# Tuning an antibody against an MmcQ/YjbR family protein

A tryptophan sits in a helix just past a proline and two glycines, a large ring system beside some very small neighbours. Together with a tyrosine on a strand and a glutamate in a loop, it marks out the site on our target, an MmcQ/YjbR family DNA-binding protein from the Sinorhizobium/Ensifer group.

Target sequence: MLTEELEKLALSLPGTQENAHFGTRDFRVGKRIFMSLPEAGRVVFKFTRDQQRMLLEMEPGVCAAVPGGWGDRGWTSLYFVGADEELIRQSMETAWRNVAPKNLVRKNGRH

Starting antibody Fv: VH: EVQLVQSGAEVKKPGSSVKVSCKASGYTFSNYGISWVRQAPGQGLEWMGEIVTKVKIAYYAQKFQGRVTITADESTSTAYMELSSLRSEDTAVYYCARFHLNDKAFAYWGQGTLVTVSS VL: NFMLTQPHSVSESPGKTVTISCTRSSGSIGDSYVQWYQQRPGSAPTTVIYRNNKRFSGVPDRFSGSIDSSSNSASLTISGLKTEDEADYYCQSSEPFIPIYVFGGGTKLTVL

Predicted structure:
Amino acid sequence: MLTEELEKLALSLPGTQENAHFGTRDFRVGKRIFMSLPEAGRVVFKFTRDQQRMLLEMEPGVCAAVPGGWGDRGWTSLYFVGADEELIRQSMETAWRNVAPKNLVRKNGRH
Amino acid sequence: EVQLVQSGAEVKKPGSSVKVSCKASGYTFSNYGISWVRQAPGQGLEWMGEIVTKVKIAYYAQKFQGRVTITADESTSTAYMELSSLRSEDTAVYYCARFHLNDKAFAYWGQGTLVTVSS
Amino acid sequence: NFMLTQPHSVSESPGKTVTISCTRSSGSIGDSYVQWYQQRPGSAPTTVIYRNNKRFSGVPDRFSGSIDSSSNSASLTISGLKTEDEADYYCQSSEPFIPIYVFGGGTKLTVL
């Protein structure tokens, strides 16, 4: 997946806006960050610890916890250049659901 | 048993290039990264760069950007570091080390490869 | 980039306790892990401590690591010193979100 495709996918999620913190691009819903782009080829998602553990077990060479206290709080790296597009989409939606207002989550899931 | 075995010592002239190999065994190569660290005679350890082996994405220290290339071949479980435009200050022992992406710790080290740059 | 500052050398008698410091110049010491490596003359480094305070496999429990946010530093403590502990010791840390790794300048431990 190209970086531009990843960005389009993020902005397609309800209520999502692009912003930045300390020069790092991020994506927010309800003013909460659910993903960031600290460098080329890698995205960082806000996961719960259980979601992080599951992904690390499934994809140990493509993803990792952020080292230190951030990873202990669920922040998880994914090398999207080498990852399956379905995995990227599911991971991004999961991170978005973790921080999105409940009304947006219910509306998105009701189809 | 985890092992990292490096290619042998090299003597190079200024302006040339060197390519050091690091063959890994005893673990699933694509589950870990490989980092390169050098040590000049009587000096400390200096990080040069790394590769995330599964996706073959390399990252380099700013000092070496433009002169260093790090690659990996999963089929042979081997990482490579190539340093170009060599100068006498590049005389050092070059180490490869395995790291886990989760902690950035260099848990296992190769034996080192001495590269001597002299005219 | 940040720097990690270690004392150039430390010495102590067998059976005693020594502490080697590692001070971070910018960013918080607690925002990324600190590792400690031992290097004997003519040998590759080996891992002693990782993730601030975890002993690597086979490392005696007389080796311990800690961090202190108030001084923005990490410490390696070796109790019950043995002559075989004589080596160079390096701390290492990183940026949490980008691949920038830094080693301390190293500390030569002499056991007299």

Numbering runs sequentially along each chain rather than following an antibody scheme. Antibody residues are labelled heavy or light, and all others belong to the target. Structures and binding outcomes alike are computed, not measured, and may be mistaken. Each design is compared with the working design, the best so far, beginning with the starting Fv.

Design 1. What does leucine in place of heavy Lys104 do to binding strength? Result: predicted binding is essentially unaffected. Both side chains lie against target Pro67 from CDR-H3, which suggests that this contact needs no charge. Nearby, heavy Leu101 reaches Val62 and light Ser32 reaches Pro67, while heavy Asn102 loses Ala64. The lysine stays.

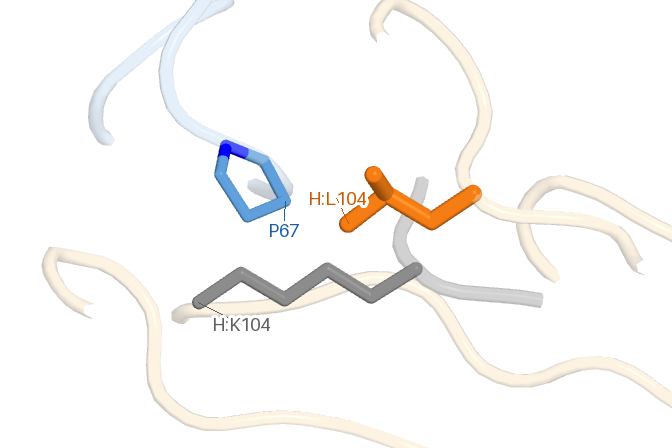
Leucine (orange, the new side chain) in place of heavy Lys104 (gray, the old one), with target Pro67 in blue. Dashes in these pictures mark polar contacts in a single prediction; the discussion ignores those that don't recur across predictions.

Design 2. Should methionine in place of heavy Lys104 go into affinity maturation? Result: no, it is predicted to undermine binding. No reliable bound arrangement emerges to show what becomes of the Pro67 contact. Since leucine is tolerated, lost charge alone is an unlikely cause, and the contacts leave the drop unexplained.

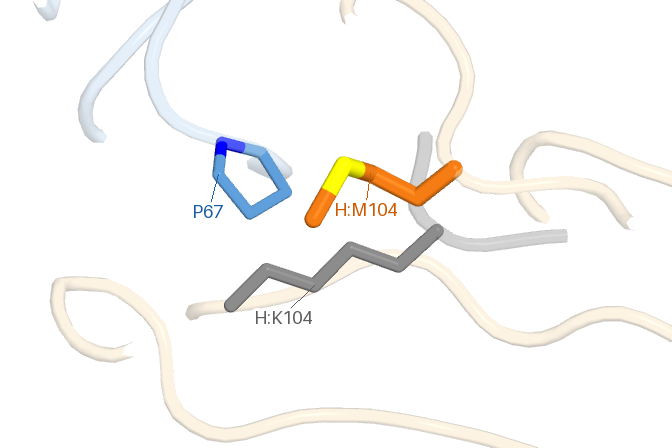
Methionine in place of heavy Lys104, with target Pro67.

Design 3. Would the antibody bind better or worse with threonine in place of heavy Val55 and aspartate in place of heavy Tyr59? Result: far worse, by prediction. Both original CDR-H2 residues rest on target Tyr79, and heavy Tyr59 also hydrogen-bonds to Glu39. The mutant cannot be placed with confidence. Aspartate may repel Glu39, and both mutations reduce the nonpolar surface offered to Tyr79, but their effects cannot be separated.

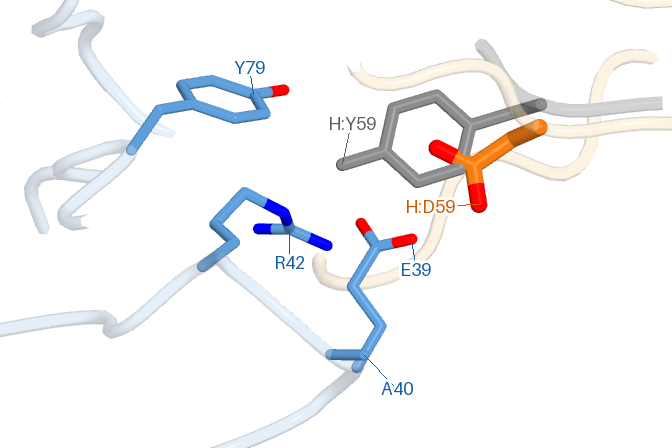
Aspartate in place of heavy Tyr59, with target Glu39, Ala40, Arg42 and Tyr79.

Design 4. Do valine in place of heavy Asn31 and arginine in place of light Phe97 weaken or strengthen binding? Result: they greatly weaken predicted binding. Heavy Asn31, in CDR-H1, only grazes Pro60 and Gly61. Light Phe97, in CDR-L3, nestles against Val44, Val66 and Trp70 while its backbone hydrogen-bonds to Arg42. A charge seems ill suited to that greasy patch, though the mutant's geometry is uncertain and either mutation could contribute.

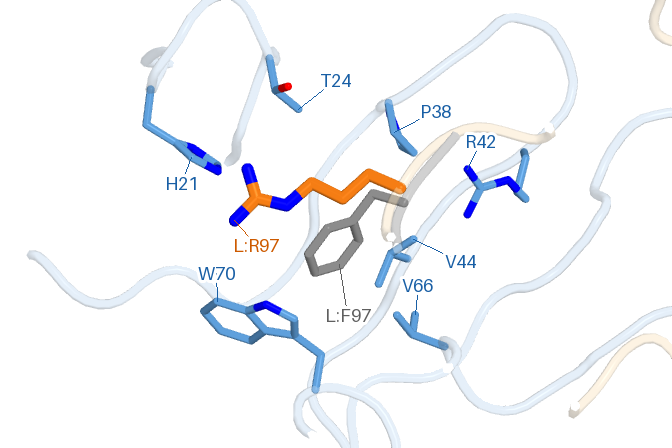
Arginine in place of light Phe97, with target residues including Arg42, Val44, Val66 and Trp70.

Design 5. How does glutamate in place of light Asp31 affect binding? Result: computed strength stays about the same. The CDR-L1 aspartate skims Pro67, Gly68 and Trp70, whereas glutamate, one carbon longer, settles against Trp70. The closer contact brings no clear benefit and is not carried forward.

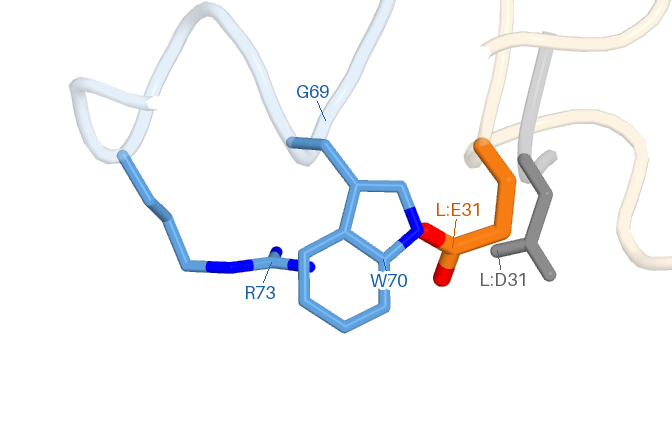
Glutamate in place of light Asp31, with target Gly69, Trp70 and Arg73.

Design 6. Is valine in place of heavy Asn102 worth adopting? Result: no, it is expected to undermine binding severely. This CDR-H3 asparagine touches Ala64 and hydrogen-bonds to the backbone of Ala65. A valine side chain cannot make that bond, a plausible reason for the loss, although its own position is unresolved.

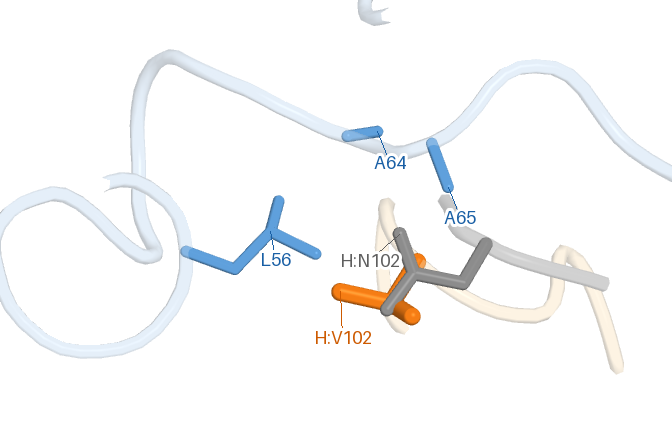
Valine in place of heavy Asn102, with target Leu56, Ala64 and Ala65.

Design 7. Would binding be better or worse with leucine in place of heavy Val52 and histidine in place of light Gly30? Result: much worse, as modelled. Heavy Val52 meets Tyr79 from CDR-H2, and light Gly30 brushes Gly69 from CDR-L1. Both mutations add bulk, so crowding is possible, but there is no trustworthy complex to inspect and neither can be singled out.

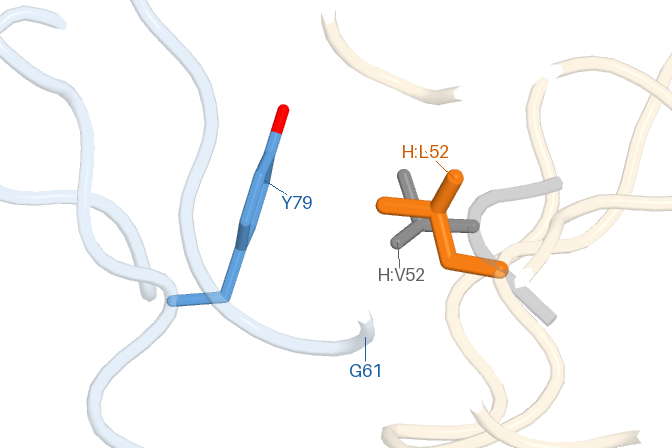
Leucine in place of heavy Val52, with target Gly61 and Tyr79.

Design 8. Do leucine in place of heavy Asn31 and serine in place of light Tyr33 strengthen or weaken binding? Result: predicted binding weakens. The CDR-L1 tyrosine covers Pro67 and Gly68, which serine hardly reaches. The new leucine does press on Pro60, heavy Ile57 meets Val81, light Ile98 meets Pro38, and light Arg51 forms a salt bridge with Asp72. Losing the ring may outweigh these gains, though the pairing prevents a firm attribution.

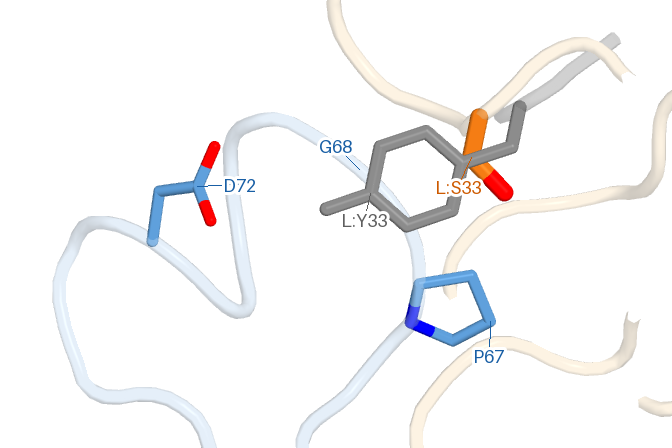
Serine in place of light Tyr33, with target Pro67, Gly68 and Asp72.

Design 9. What is the impact of leucine in place of heavy Lys54? Result: computed binding strength decreases. The CDR-H2 lysine lies along Gly61 and Val62, but leucine keeps only Gly61. A long, flexible side chain may follow this target loop better than a shorter, branched one.

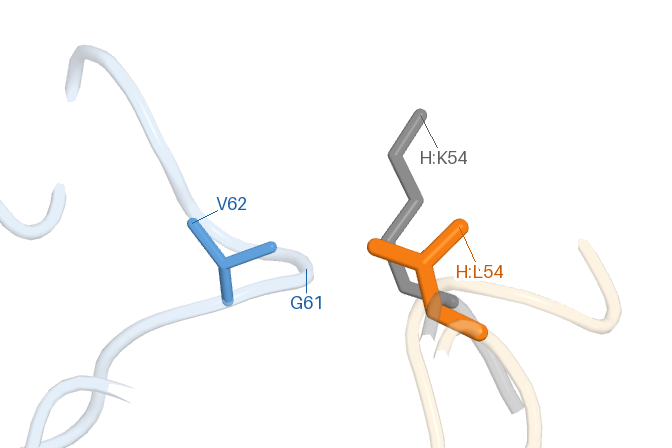
Leucine in place of heavy Lys54, with target Gly61 and Val62.

Design 10. Does tyrosine in place of light Pro99 belong in a maturation round? Result: it is optional, with predicted binding little changed. The CDR-L3 proline rests on Glu39. Tyrosine hydrogen-bonds to Glu39 through its backbone, leans on Arg42 and hydrogen-bonds to Tyr79, while heavy Ile57 gains Val81. These additions yield no clear advantage, so the working design keeps proline.

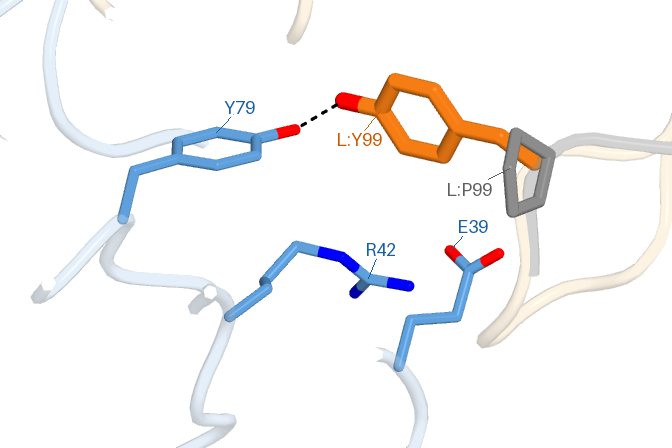
Tyrosine in place of light Pro99, with target Glu39, Arg42 and Tyr79.

Design 11. Would the antibody bind better or worse with aspartate in place of light Gly30? Result: neither, binding is expected to be similar. A glancing contact with Gly69 becomes a hydrogen bond between the two backbones, and heavy Ile57 again meets Val81. The new bond may merely replace one with water. The mutation is left out.

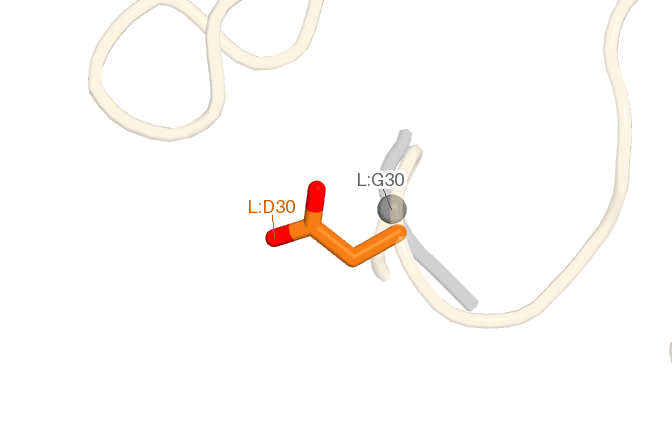
Aspartate in place of light Gly30, with no target residue near enough to be drawn.

Design 12. Does arginine in place of light Phe97, on its own, weaken or strengthen binding? Result: it weakens predicted binding. The mutant has no dependable placement, but the outcome supports the idea that Val44, Val66 and Trp70 prefer a nonpolar ring. The drop is smaller than in design 4, so the heavy-chain valine may have added to the damage there.

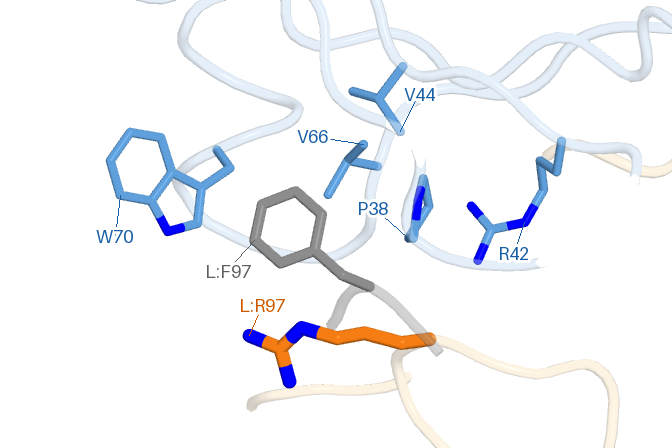
Arginine in place of light Phe97, with target Pro38, Arg42, Val44, Val66 and Trp70.

Design 13. What happens with asparagine in place of heavy Asp103 and tryptophan in place of light Pro96? Result: modelled binding strength falls sharply. Heavy Asp103, in CDR-H3, scarcely meets Pro67, while light Pro96 sits against Trp70. Tryptophan could crowd that spot or reshape CDR-L3, but the bound structure is uncertain and the lost heavy-chain charge could also matter.

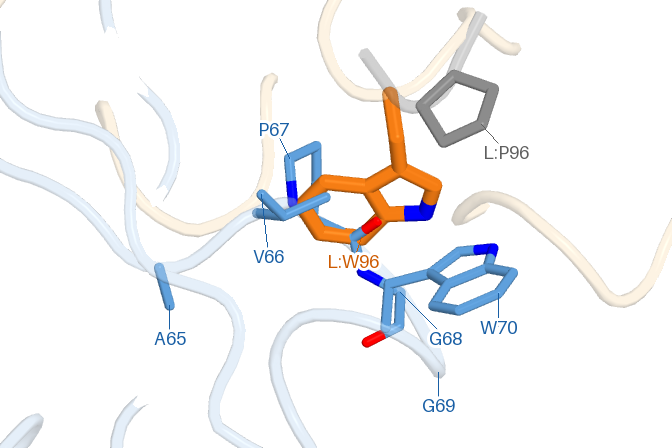
Tryptophan in place of light Pro96, overlaid on the working design's pose, with target Ala65 through Trp70.

Design 14. Should threonine in place of heavy Ser30 and leucine in place of heavy Ile57 be taken forward? Result: yes, they are predicted to boost binding. Heavy position 30, in CDR-H1, only grazes Gly61 either way. In CDR-H2, isoleucine skirts Gly41, Tyr79 and Val81, whereas leucine fits against Gly41 and Tyr79. Heavy Tyr59 also gains a hydrogen bond to the Ala40 backbone. Leucine's different branching may suit this surface, but the gain belongs to the pair, and both enter the working design.

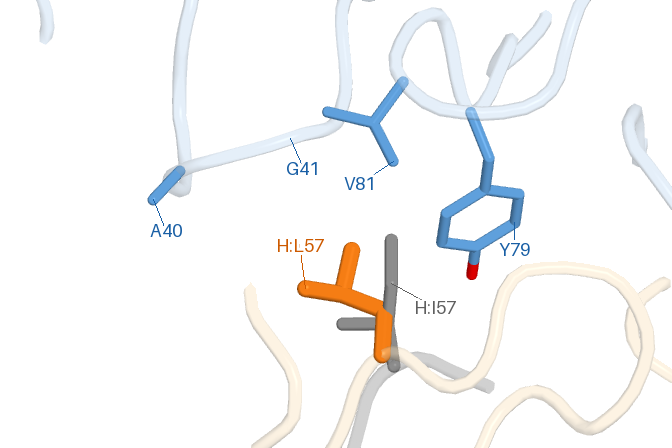
Leucine in place of heavy Ile57, with target Ala40, Gly41, Tyr79 and Val81.

Design 15. Would this working design bind better or worse with threonine in place of light Pro99? Result: far better, by prediction. Proline simply touches Glu39, while threonine hydrogen-bonds to it through both backbone and side chain. Tyrosine also makes the backbone bond without a clear gain, so the small, well-placed hydroxyl is the likelier explanation, although the two are tested in different backgrounds. Threonine is kept.

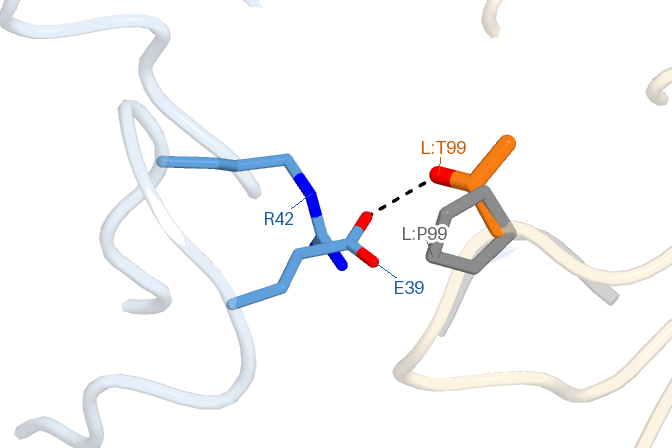
Threonine in place of light Pro99, with target Glu39 and Arg42.

Design 15 is the best overall, combining heavy Thr30, heavy Leu57 and light Thr99. It is predicted to bind far better than the starting Fv, with a confidently modelled interface.

Final sequence: VH: EVQLVQSGAEVKKPGSSVKVSCKASGYTFTNYGISWVRQAPGQGLEWMGEIVTKVKLAYYAQKFQGRVTITADESTSTAYMELSSLRSEDTAVYYCARFHLNDKAFAYWGQGTLVTVSS VL: NFMLTQPHSVSESPGKTVTISCTRSSGSIGDSYVQWYQQRPGSAPTTVIYRNNKRFSGVPDRFSGSIDSSSNSASLTISGLKTEDEADYYCQSSEPFITIYVFGGGTKLTVL

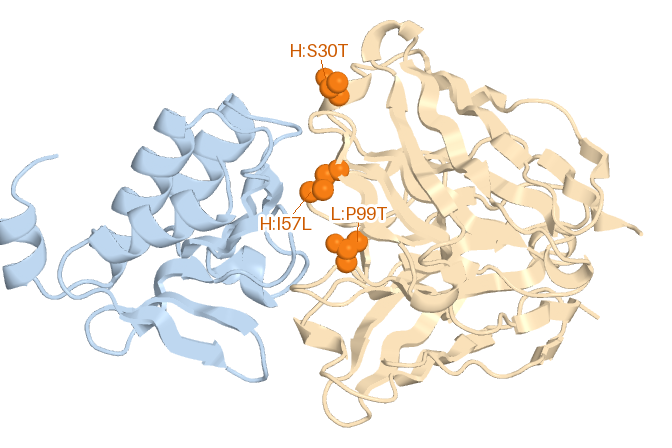
The whole final complex, with the target pale blue, the antibody pale orange and side chains that differ from the start as orange spheres.

So what does this target want? The predictions favor nonpolar cover for the site's two aromatic residues: light Pro96 and Phe97 against Trp70, and heavy Val52, Val55, Leu57 and Tyr59 around Tyr79. They favor compact hydrogen-bonding side chains for its polar groups, with light Thr99 at Glu39 and heavy Asn102 at the Ala65 backbone. A ring at light position 33 appears to suit Pro67 and Gly68, as the long heavy Lys54 suits Gly61 and Val62.

The predictions argue against arginine at light 97, valine at heavy 102, leucine at heavy 54 and methionine at heavy 104. Less certainly, because the evidence comes from paired mutations, they discourage extra bulk at heavy 52 or light 96 and small polar replacements around Tyr79 or Pro67. Added contacts alone do not reliably improve predicted binding; the fit of each side chain to its patch seems to matter more.